An arginine stands out among the largely hydrophobic side chains of this site, offering a positive charge and hydrogen-bond donors. It belongs to the target, a zinc-dependent peptidase from Bacteroidota. The structures here, and every rise or fall in binding, come from computation rather than experiment.

Target sequence: MAAEIKSYTDWISAHIPYFNRLSVTEKERFIRRVFYFRQRKQFHFHGLEPRPEIPVLISAAAVQLTFGLRRYQLPYFRHIHILADAYPLQDHQGLFIGHVDRQQICLSWKHFLEGYADATDNVNVAIHEMAHALQFENFIPETGIDWEFRADFERFMQAIGPAFLLAGMGRPGYLRQYAYTNAREFWAVSVEAFFENPAALNTHMPSLYQLLRDVLNQDPLTGQVLLPQETAIRQ

Starting minibinder: MSRSSSDDEEDARILRELEELARLLFRLDIESIRAGMFKIAPPDDPNASEEEREFGRREQAIFDRVDELKARRR

Co-folded model of the target and the binder:
């Protein structure tokens, strides 16, 4: 157990800059969440050698996204599929680097590494797909519902709706154009930008930054996790 | 040079209609998730079911109205 915790810490600190900005207490909580998240998932490797750090790092992306939330496990998504590179899907044109489907999250390992290695393009496929999974988890009828997140997400969508609808074909904006494909992609691309380059997002789109801070209960600029409860201790 | 009061009233009306369209879009998105759709298919997607294409038609109608409102605002 202690040796496993040290391996988690070493792998995560080497690959995930977000973790390195956390306090000692928050780092311990982060590692604990990664440990339990990984144990609840089945990891399936396709066309690459299984390595022990891969499930840990993918789990860390989900924990990063959800670190300010009470519920972080995404229990509807029991399966995580890891592919070596971009991949085809039956009945679809082109190649995918990640997607979410019934009970499963699929990721290209090559593009996972690229997403965490380079923040300058605001692309992180792991954060993108985990953001979709978080949305689906809280709106699919057969899952447990995080009432706080669902309410916060509904407020987020109402607040950004008019601006999103007006901006879709306008002047080039800060967010990459894929954000304006539909409401789901706006959410996922916004969350990517929030974690990849929070200073630039706050500068260019300060209202969006504040809304994301509120729905995710985190501030990646300061490394502060706002926990869903100053009331988390209502025991 | 300030805007006229009728320009302000037109902008407010457009914004209220956009708020309603945003509510419709959010409701459509949630309905699609509850129907088990992990994407809303384009209205003419040959690989989608008829139900999936119907969701696509409803989504397209919202975006078509938004385009109309954008043209009036310019």
């Amino acid at each position: 157990m202690a040796a496993e915790i040290k391996s988690y810490t070493d792998w995560i600190s080497a690959h995930i800059p977000y973790f390195n900005r956390l306090s000692v207490t928050e780092k311990e909580r982060f590692i604990r969440r990664v440990f339990y998240f990984r144990q609840r998932k089945q990891f399936h490797f396709h066309g690459l050698e299984p390595r022990p750090e891969i499930p840990v790092l993918i789990s860390a992306a989900a924990v990063q996204l959800t670190f300010g939330l009470r519920r972080y496990q995404l229990p509807y998504f029991r399966h995580i599929h890891i592919l070596a590179d971009a991949y085809p899907l039956q009945d679809h044109q082109g190649l995918f680097i990640g997607h979410v489907d019934r009970q499963q999250i699929c990721l290209s390992w090559k593009h996972f590494l690229e997403g965490y290695a380079d923040a300058t393009d605001n692309v992180n496929v792991a954060i993108h797909e985990m953001a979709h999974a978080l949305q689906f988890e809280n709106f699919i009828p057969e899952t447990g519902i995080d009432w706080e997140f669902r309410a916060d997400f509904e407020r987020f969508m109402q607040a950004i709706g008019p601006a999103f609808l007006l901006a879709g074909m306008g002047r080039p904006g800060y967010l990459r154009q894929y954000a304006y494909t539909n409401a789901r992609e706006f959410w996922a691309v916004s969350v990517e930008a929030f974690f990849e380059n929070p200073a630039a997002l706050n500068t260019h789109m300060p209202s969006l930054y504040q809304l994301l801070r509120d729905v995710l209960n985190q501030d990646p600029l300061t490394g502060q996790v706002l926990l869903p409860q100053e009331t988390a201790i209502r025991q | 040079m300030s805007r006229s009061s009728s320009d302000d009233e037109e902008d407010a009306r457009i914004l209220r209609e956009l708020e309603e369209l945003a509510r419709l879009l959010f409701r459509l998105d949630i309905e699609s998730i509850r129907a088990g759709m992990f994407k809303i298919a384009p209205p003419d997607d040959p690989n989608a079911s008829e139900e999936e294409r119907e969701f696509g038609r409803r989504e397209q109608a919202i975006f078509d109205r938004v385009d109309e409102l954008k043209a009036r605002r310019r």

The binder has 74 residues, so all higher residue numbers belong to the target. Its first helix lays Phe26 and Ile33 against the target's Phe139, while Asp29 forms a salt bridge with that arginine, Arg184. A loop sets Phe38 into a pocket around the target's Phe136, and the second helix meets Leu165 and Leu166. Each step modifies the best design so far, called the template.

## Step 1: Tryptophans in the first helix

Q: What do E19W and S32W do together?

A: Computed binding goes down, so the template stays. Trp19 reaches beyond the target's Pro162 to Gln158 and Ala159, but Trp32 only grazes Arg184, to which Ser32 hydrogen-bonds. The added surface may not repay that lost bond.

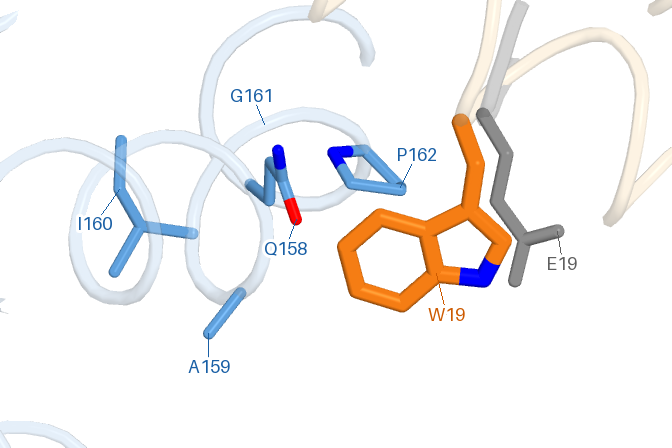
E19W near target Gln158, Ala159 and Pro162, with the old side chain gray, the new one orange and the target blue. Throughout, dashed lines are the polar contacts of just the one model drawn; a bond that most other predictions lack is treated as absent in the text.

## Step 2: Positions 18 and 26

Q: How does the binder fare with L18R and F26L?

A: Computed binding drops sharply, and both are discarded. Phe26 lies against the target's Phe139, Phe153, Glu154 and Met157, whereas the smaller leucine reaches only Met157. Arg18 keeps Leu166 but loses Pro162 and Leu165. Either loss of hydrophobic contact could be responsible.

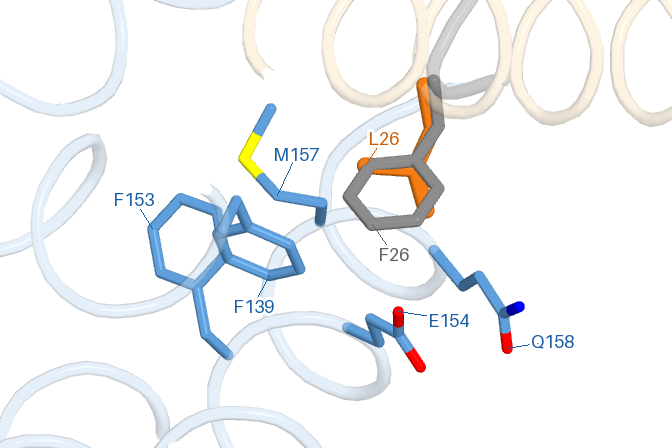
F26L beside target Phe139, Phe153, Glu154 and Met157.

## Step 3: Glutamate and proline

Q: What follows from A12E and K39P?

A: Computed binding falls, leaving the template as it is. Position 12 stays off the interface. In the loop, Pro39 gives up lysine's hydrogen bond to the target's His92, and neighboring Phe38 loses Tyr76, Phe77 and Val100. Proline's constrained backbone may reshape the loop.

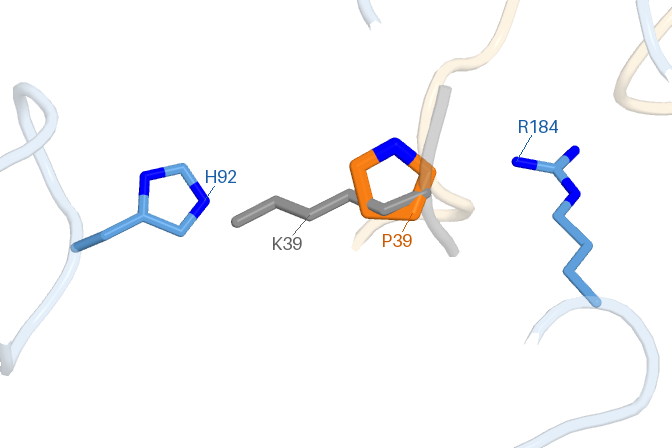
K39P with target His92 and Arg184.

## Step 4: Helix and loop together

Q: What if F26L, D29K, M37Q and F38Y are combined?

A: Computed binding goes far down, and none is kept. The binder cannot be placed reliably, so its new contacts are unknown. Lys29 would put a positive charge near the target's Arg184, and Tyr38 would add a hydroxyl to a mostly hydrophobic pocket, but neither effect is isolated.

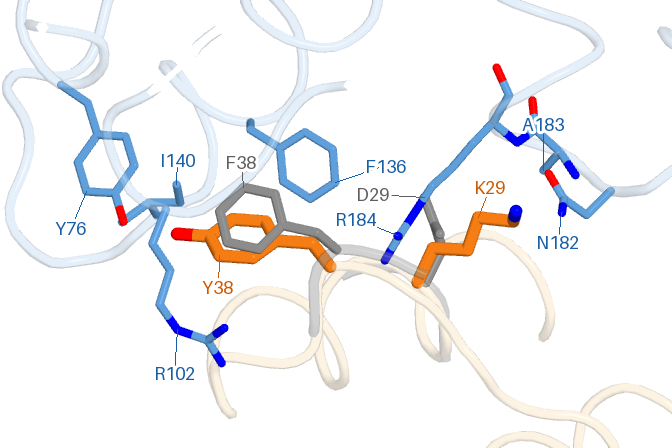
F38Y and D29K, laid onto the template's pose, near target Tyr76, Phe136 and Arg184.

## Step 5: A tryptophan on each helix

Q: Which way do L18W and V66W move the prediction?

A: Computed binding goes down, and the template holds. Trp18 meets the target's Leu165 and Met169 but leaves Pro162 and Leu166, while position 66 trades Leu165 for Phe164. The binder's Phe63 and Lys70 lose Leu165 and Leu166 respectively, suggesting that the large rings displace the second helix.

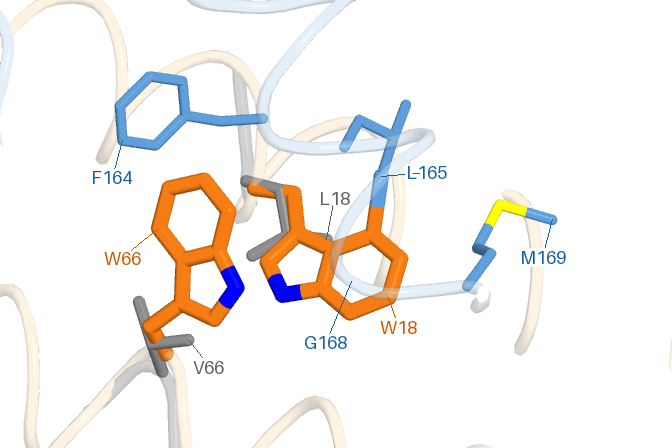
L18W and V66W near target Phe164, Leu165 and Met169, with the old binder laid onto the new pose.

## Step 6: Positions 15 and 34

Q: What comes of L15Q and R34L in the first helix?

A: Computed binding holds about level, and neither is adopted. Position 15 only brushes the target's Pro162 either way. Leu34 removes a positive charge near the target's Arg150 but loosens contact with Pro141, so the effects may cancel.

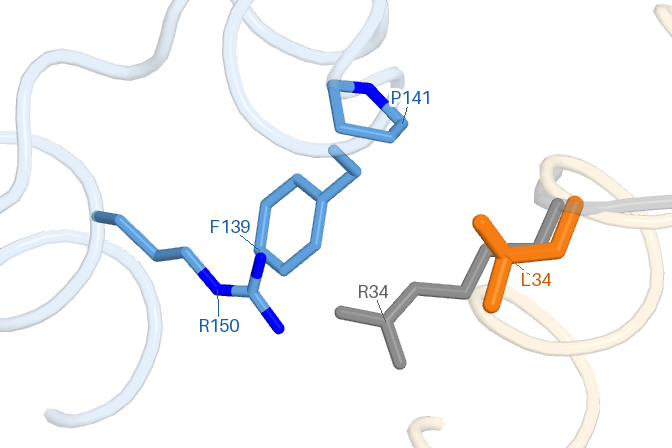
R34L near target Phe139, Pro141 and Arg150.

## Step 7: Alanine and phenylalanine

Q: How do L28A and K39F affect the design?

A: Computed binding goes up, making this the new template. Where Lys39 hydrogen-bonds to the target's His92, Phe39 nestles against Leu89, His92 and His99, side chains that suit an aromatic ring. The binder's Ile40 also gains Arg184, though Leu18 loses Leu165. Position 28 has no lasting target contact, so Phe39 is the likelier cause, but it is not tested alone.

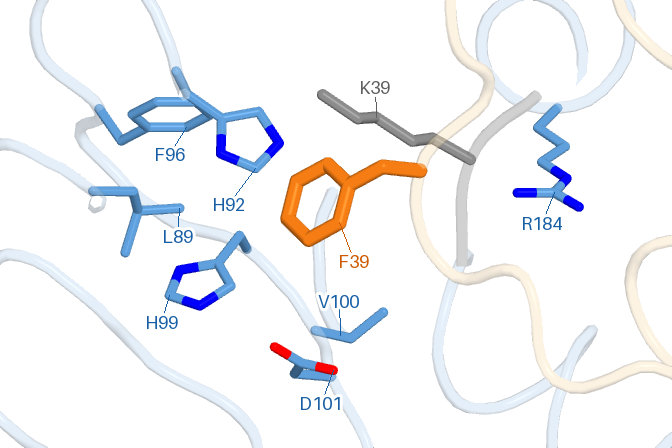
K39F among target Leu89, His92, Phe96 and His99.

## Step 8: Positions 2, 10 and 59

Q: What happens with S2A, E10D and E59Q?

A: Computed binding is essentially unchanged, and the template stays. Positions 2 and 10 do not engage the target, and position 59, in the second helix, merely skims Asn182 with or without its charge.

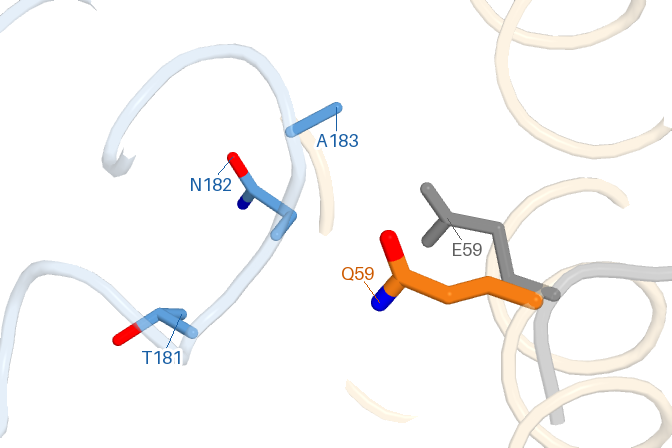
E59Q beside target Thr181, Asn182 and Ala183.

## Step 9: Across both helices and the loop

Q: Where do I33V, F38L and K70Y lead?

A: Computed binding declines, so they are set aside. The shorter Val33 loses the target's Gln135 and Ile140, and Leu38 loses Val100 and Arg102. Tyr70 keeps Met169 but lacks lysine's hydrogen bond to the Leu166 backbone. Any of these losses may contribute.

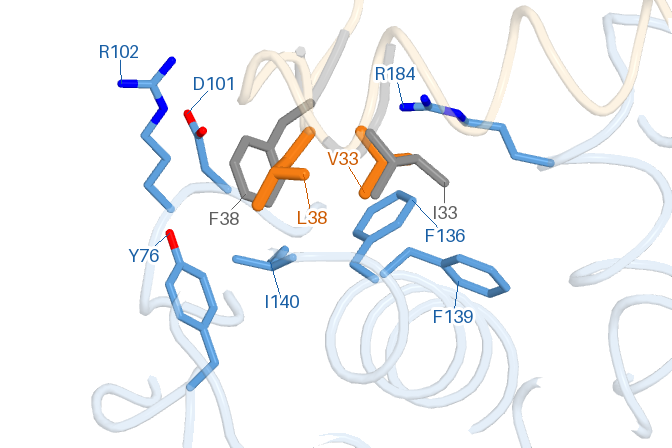
F38L and I33V near target Arg102, Phe136, Phe139 and Ile140.

## Step 10: A pair of aspartates

Q: What is the effect of L18D with F38D?

A: Computed binding plunges, and the pair is dropped. The binder sits differently, with Asp38 retaining only Phe136 of the target's pocket and Asp18 scarcely reaching Leu166. Carboxylates are costly to remove from water, which probably makes them poor partners for these hydrophobic surfaces.

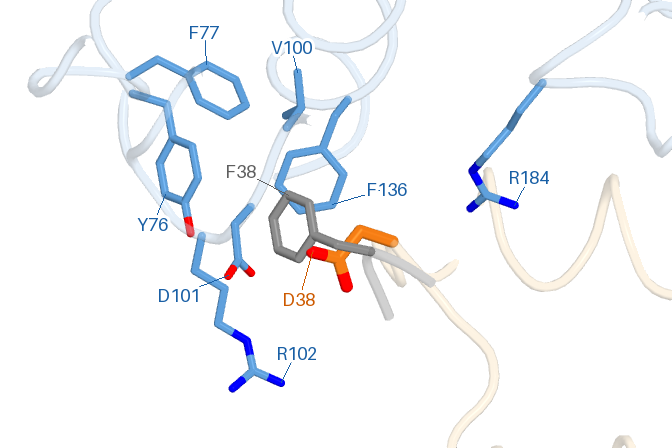
F38D with target Tyr76, Phe77, Val100 and Phe136.

## Step 11: Consecutive loop residues

Q: How does the design respond to M37I, F38P, F39P and I40S?

A: Computed binding goes down steeply, and the template stands. No dependable arrangement of the complex emerges. In the template, this stretch fills the target's Phe136 pocket, covers His92 and His99, and hydrogen-bonds to Arg184. The prolines remove both aromatic rings and probably distort the backbone too.

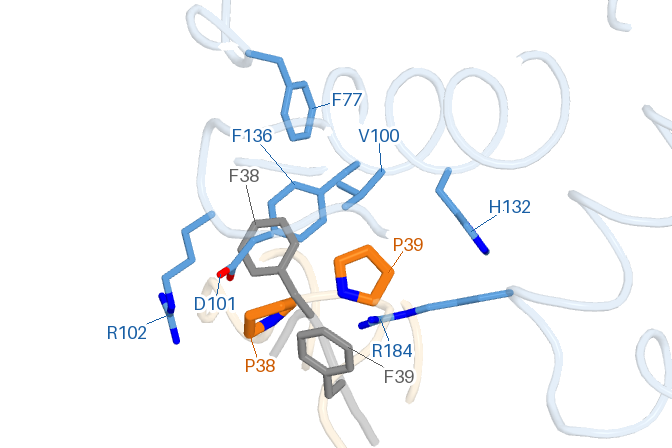
F38P and F39P near target Phe77, Val100, Phe136 and Arg184.

## Step 12: Branched chains for rings

Q: What do F38I and F63L bring?

A: Computed binding stays about the same, and neither is carried forward. Ile38 still meets the target's Phe77, Val100, Asp101 and Phe136, while Leu63 lets go of Phe164 and Leu165. The binder shifts, losing contacts at Leu18, Ala22 and Leu25, but Phe26 gains Ile160 and Phe164, which may compensate. Neither replaced ring appears indispensable.

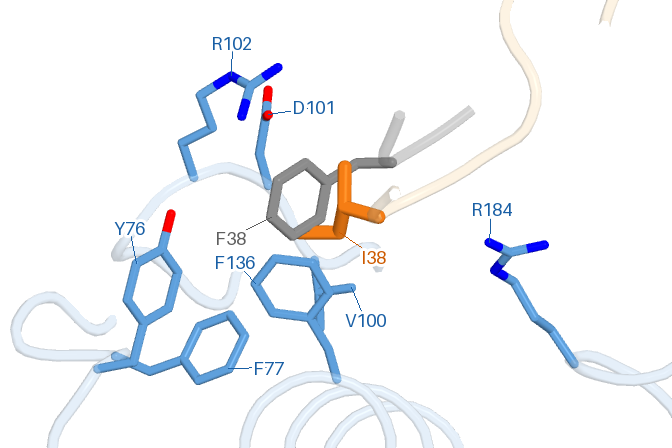
F38I among target Phe77, Val100, Asp101 and Phe136.

## Step 13: Positions 37, 42 and 59

Q: What results from M37V, P42A and E59Q?

A: Computed binding rises, and all three enter the template. Val37 preserves the backbone hydrogen bond to the target's Arg184, and Ala42 stays clear of the interface. Gln59 now rests on Asn182 and hydrogen-bonds to the Thr181 backbone. Since E59Q brings no evident gain in step 8, the loop changes may matter, perhaps by adjusting the loop's shape.

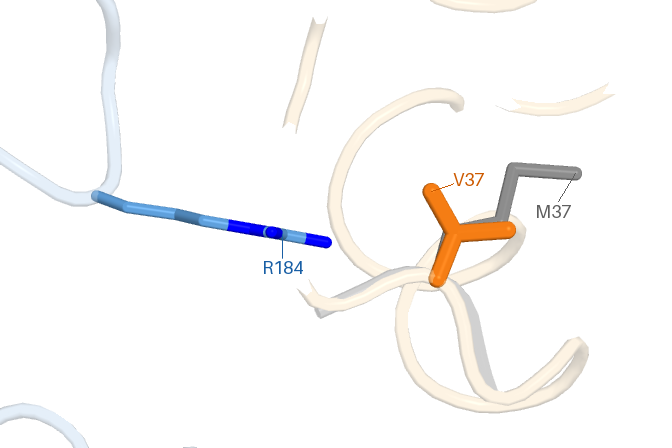
M37V beside target Arg184.

## Step 14: Small side chains

Q: How do S2A, A41V, G56A and V66T play out?

A: Computed binding goes up, and this becomes the template. Of these positions only 66 touches the target, keeping Leu165 and losing Met169. Elsewhere Phe38 regains Phe77, Ile40 gains Asn182 and Lys70 regains Leu166, while hydrogen bonds from Phe38 to Arg184 and Gln59 to Thr181 disappear. These mixed contacts do not explain the gain, though alanine in place of glycine may steady the second helix.

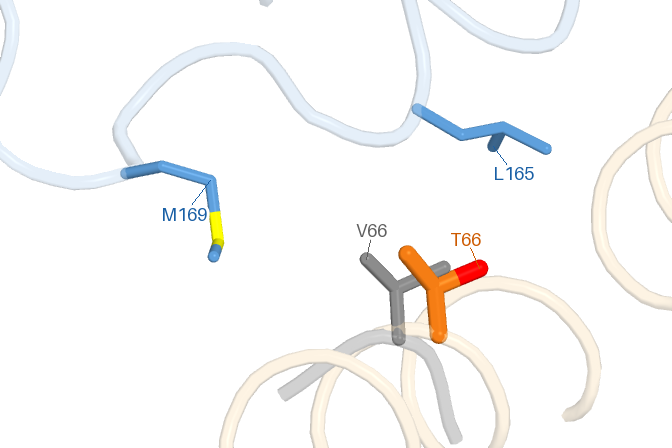
V66T near target Leu165 and Met169.

## Step 15: Arginine and glutamate

Q: What happens on introducing I40R and T66E?

A: Computed binding falls a long way, so neither stays. The binder's placement becomes uncertain. Ile40 lies against the target's Asn182 and Arg184, where another arginine could be repelled, and Glu66 would bring a charge to hydrophobic Leu165.

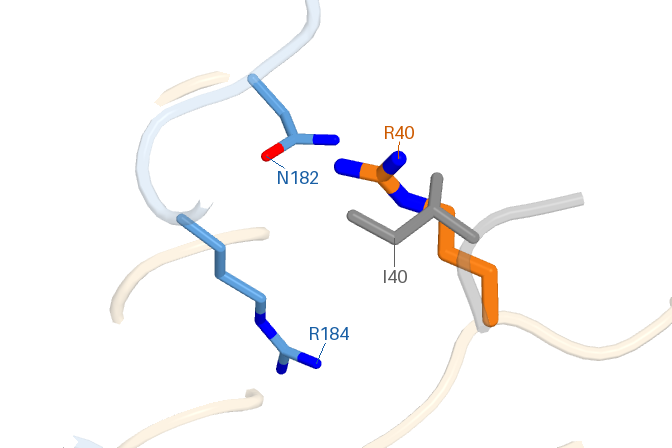
I40R with target Asn182 and Arg184.

## Step 16: Polar side chains

Q: How does a design with I33E, V37T and Q59N compare?

A: Computed binding is far lower, and the template is retained. There is no trustworthy structure to read. Glu33 is a plausible cause, since it puts a charge where isoleucine meets the target's Phe136, Phe139 and Ile140, but the other changes may contribute.

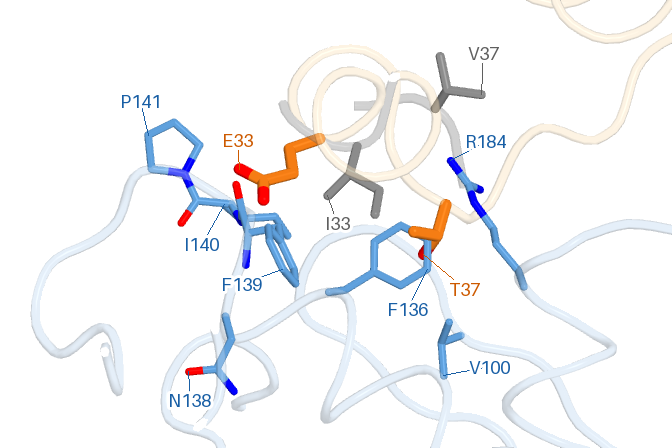
I33E and V37T, laid onto the template's pose, near target Phe136, Phe139, Ile140 and Arg184.

## Step 17: Replacing charges

Q: What do D29S, R34F and K70M do?

A: Computed binding goes down heavily, and they are left behind. Ser29 hydrogen-bonds to the target's Ala183 backbone but forfeits the Arg184 salt bridge and the Gln135 hydrogen bond. Met70 loses lysine's hold on Leu165 and Leu166. Phe34 finds Phe139, Arg150 and Glu154, yet the binder shifts and Phe26 loses Phe153 and Glu154. The new contacts apparently cannot replace the old.

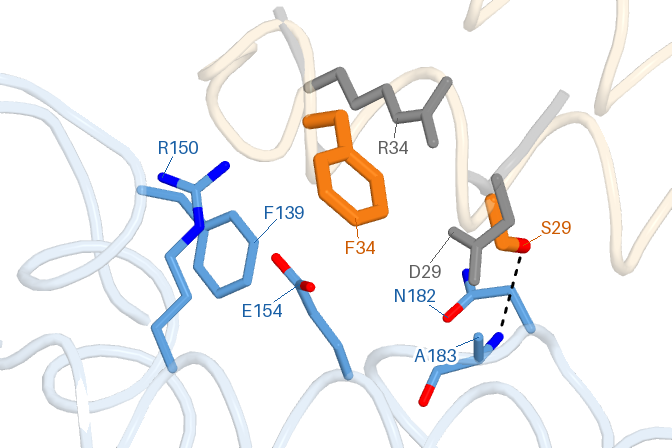
R34F and D29S near target Phe139, Arg150, Glu154 and Ala183, with the old binder laid onto the new pose.

## Step 18: Positions 29, 39 and 63

Q: What is the result of D29E, F39I and F63K?

A: Computed binding goes down, and the template remains. Glu29 keeps the salt bridge to the target's Arg184 but not the hydrogen bond to Gln135. Ile39 reaches only His92, and Lys63 leaves Phe164 and Leu165. A poorer fit at any of these positions could contribute.

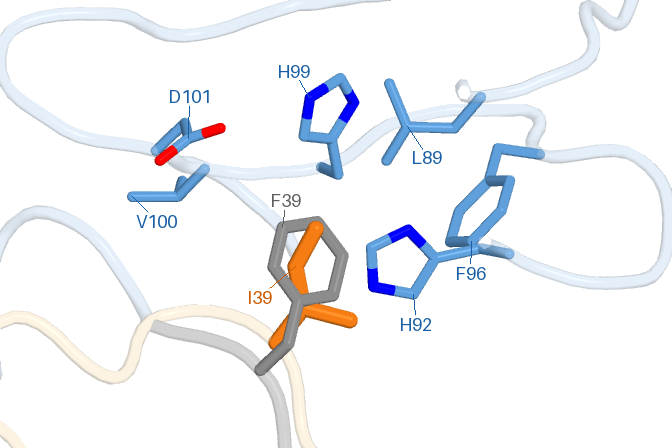
F39I near target Leu89, His92 and His99.

## What this target wants

The best design is the template from step 14, with computed binding far above the start. It carries S2A, L28A, M37V, K39F, A41V, P42A, G56A, E59Q and V66T.

Final sequence: MARSSSDDEEDARILRELEELARLLFRADIESIRAGVFFIVAPDDPNASEEEREFARRQQAIFDRTDELKARRR

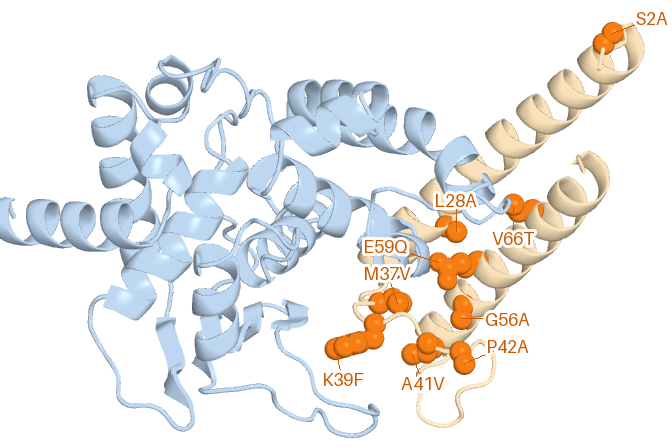
The final complex, with the target pale blue, the binder pale orange and side chains that differ from the start as orange spheres.

Because the changes come in groups, preferences at single positions are inferences. In the binder's first helix, the predictions favor hydrophobic Leu18 against the target's Pro162 and Leu166, an aromatic Phe26 against Phe139 and Phe153, and Ile33 against Phe136 and Ile140. They also favor Asp29, which reaches both Arg184 and Gln135, with a small hydrogen-bonding Ser32 nearby.

In the loop, they favor a sizable hydrophobic residue at 38, with phenylalanine retained and isoleucine tolerated alongside F63L. An aromatic ring at 39 suits the target's Leu89, His92 and His99, while Ile40 and the backbone of Val37 engage Arg184. In the second helix, they favor a compact residue at 66 beside Leu165, and Lys70 hydrogen-bonding to the target's backbone.

The predictions disfavor designs with charges at binder positions 18, 33, 38, 40, 63 or 66, proline at 38 or 39, tryptophan at 18, 19, 32 or 66, or no acidic partner for the target's Arg184.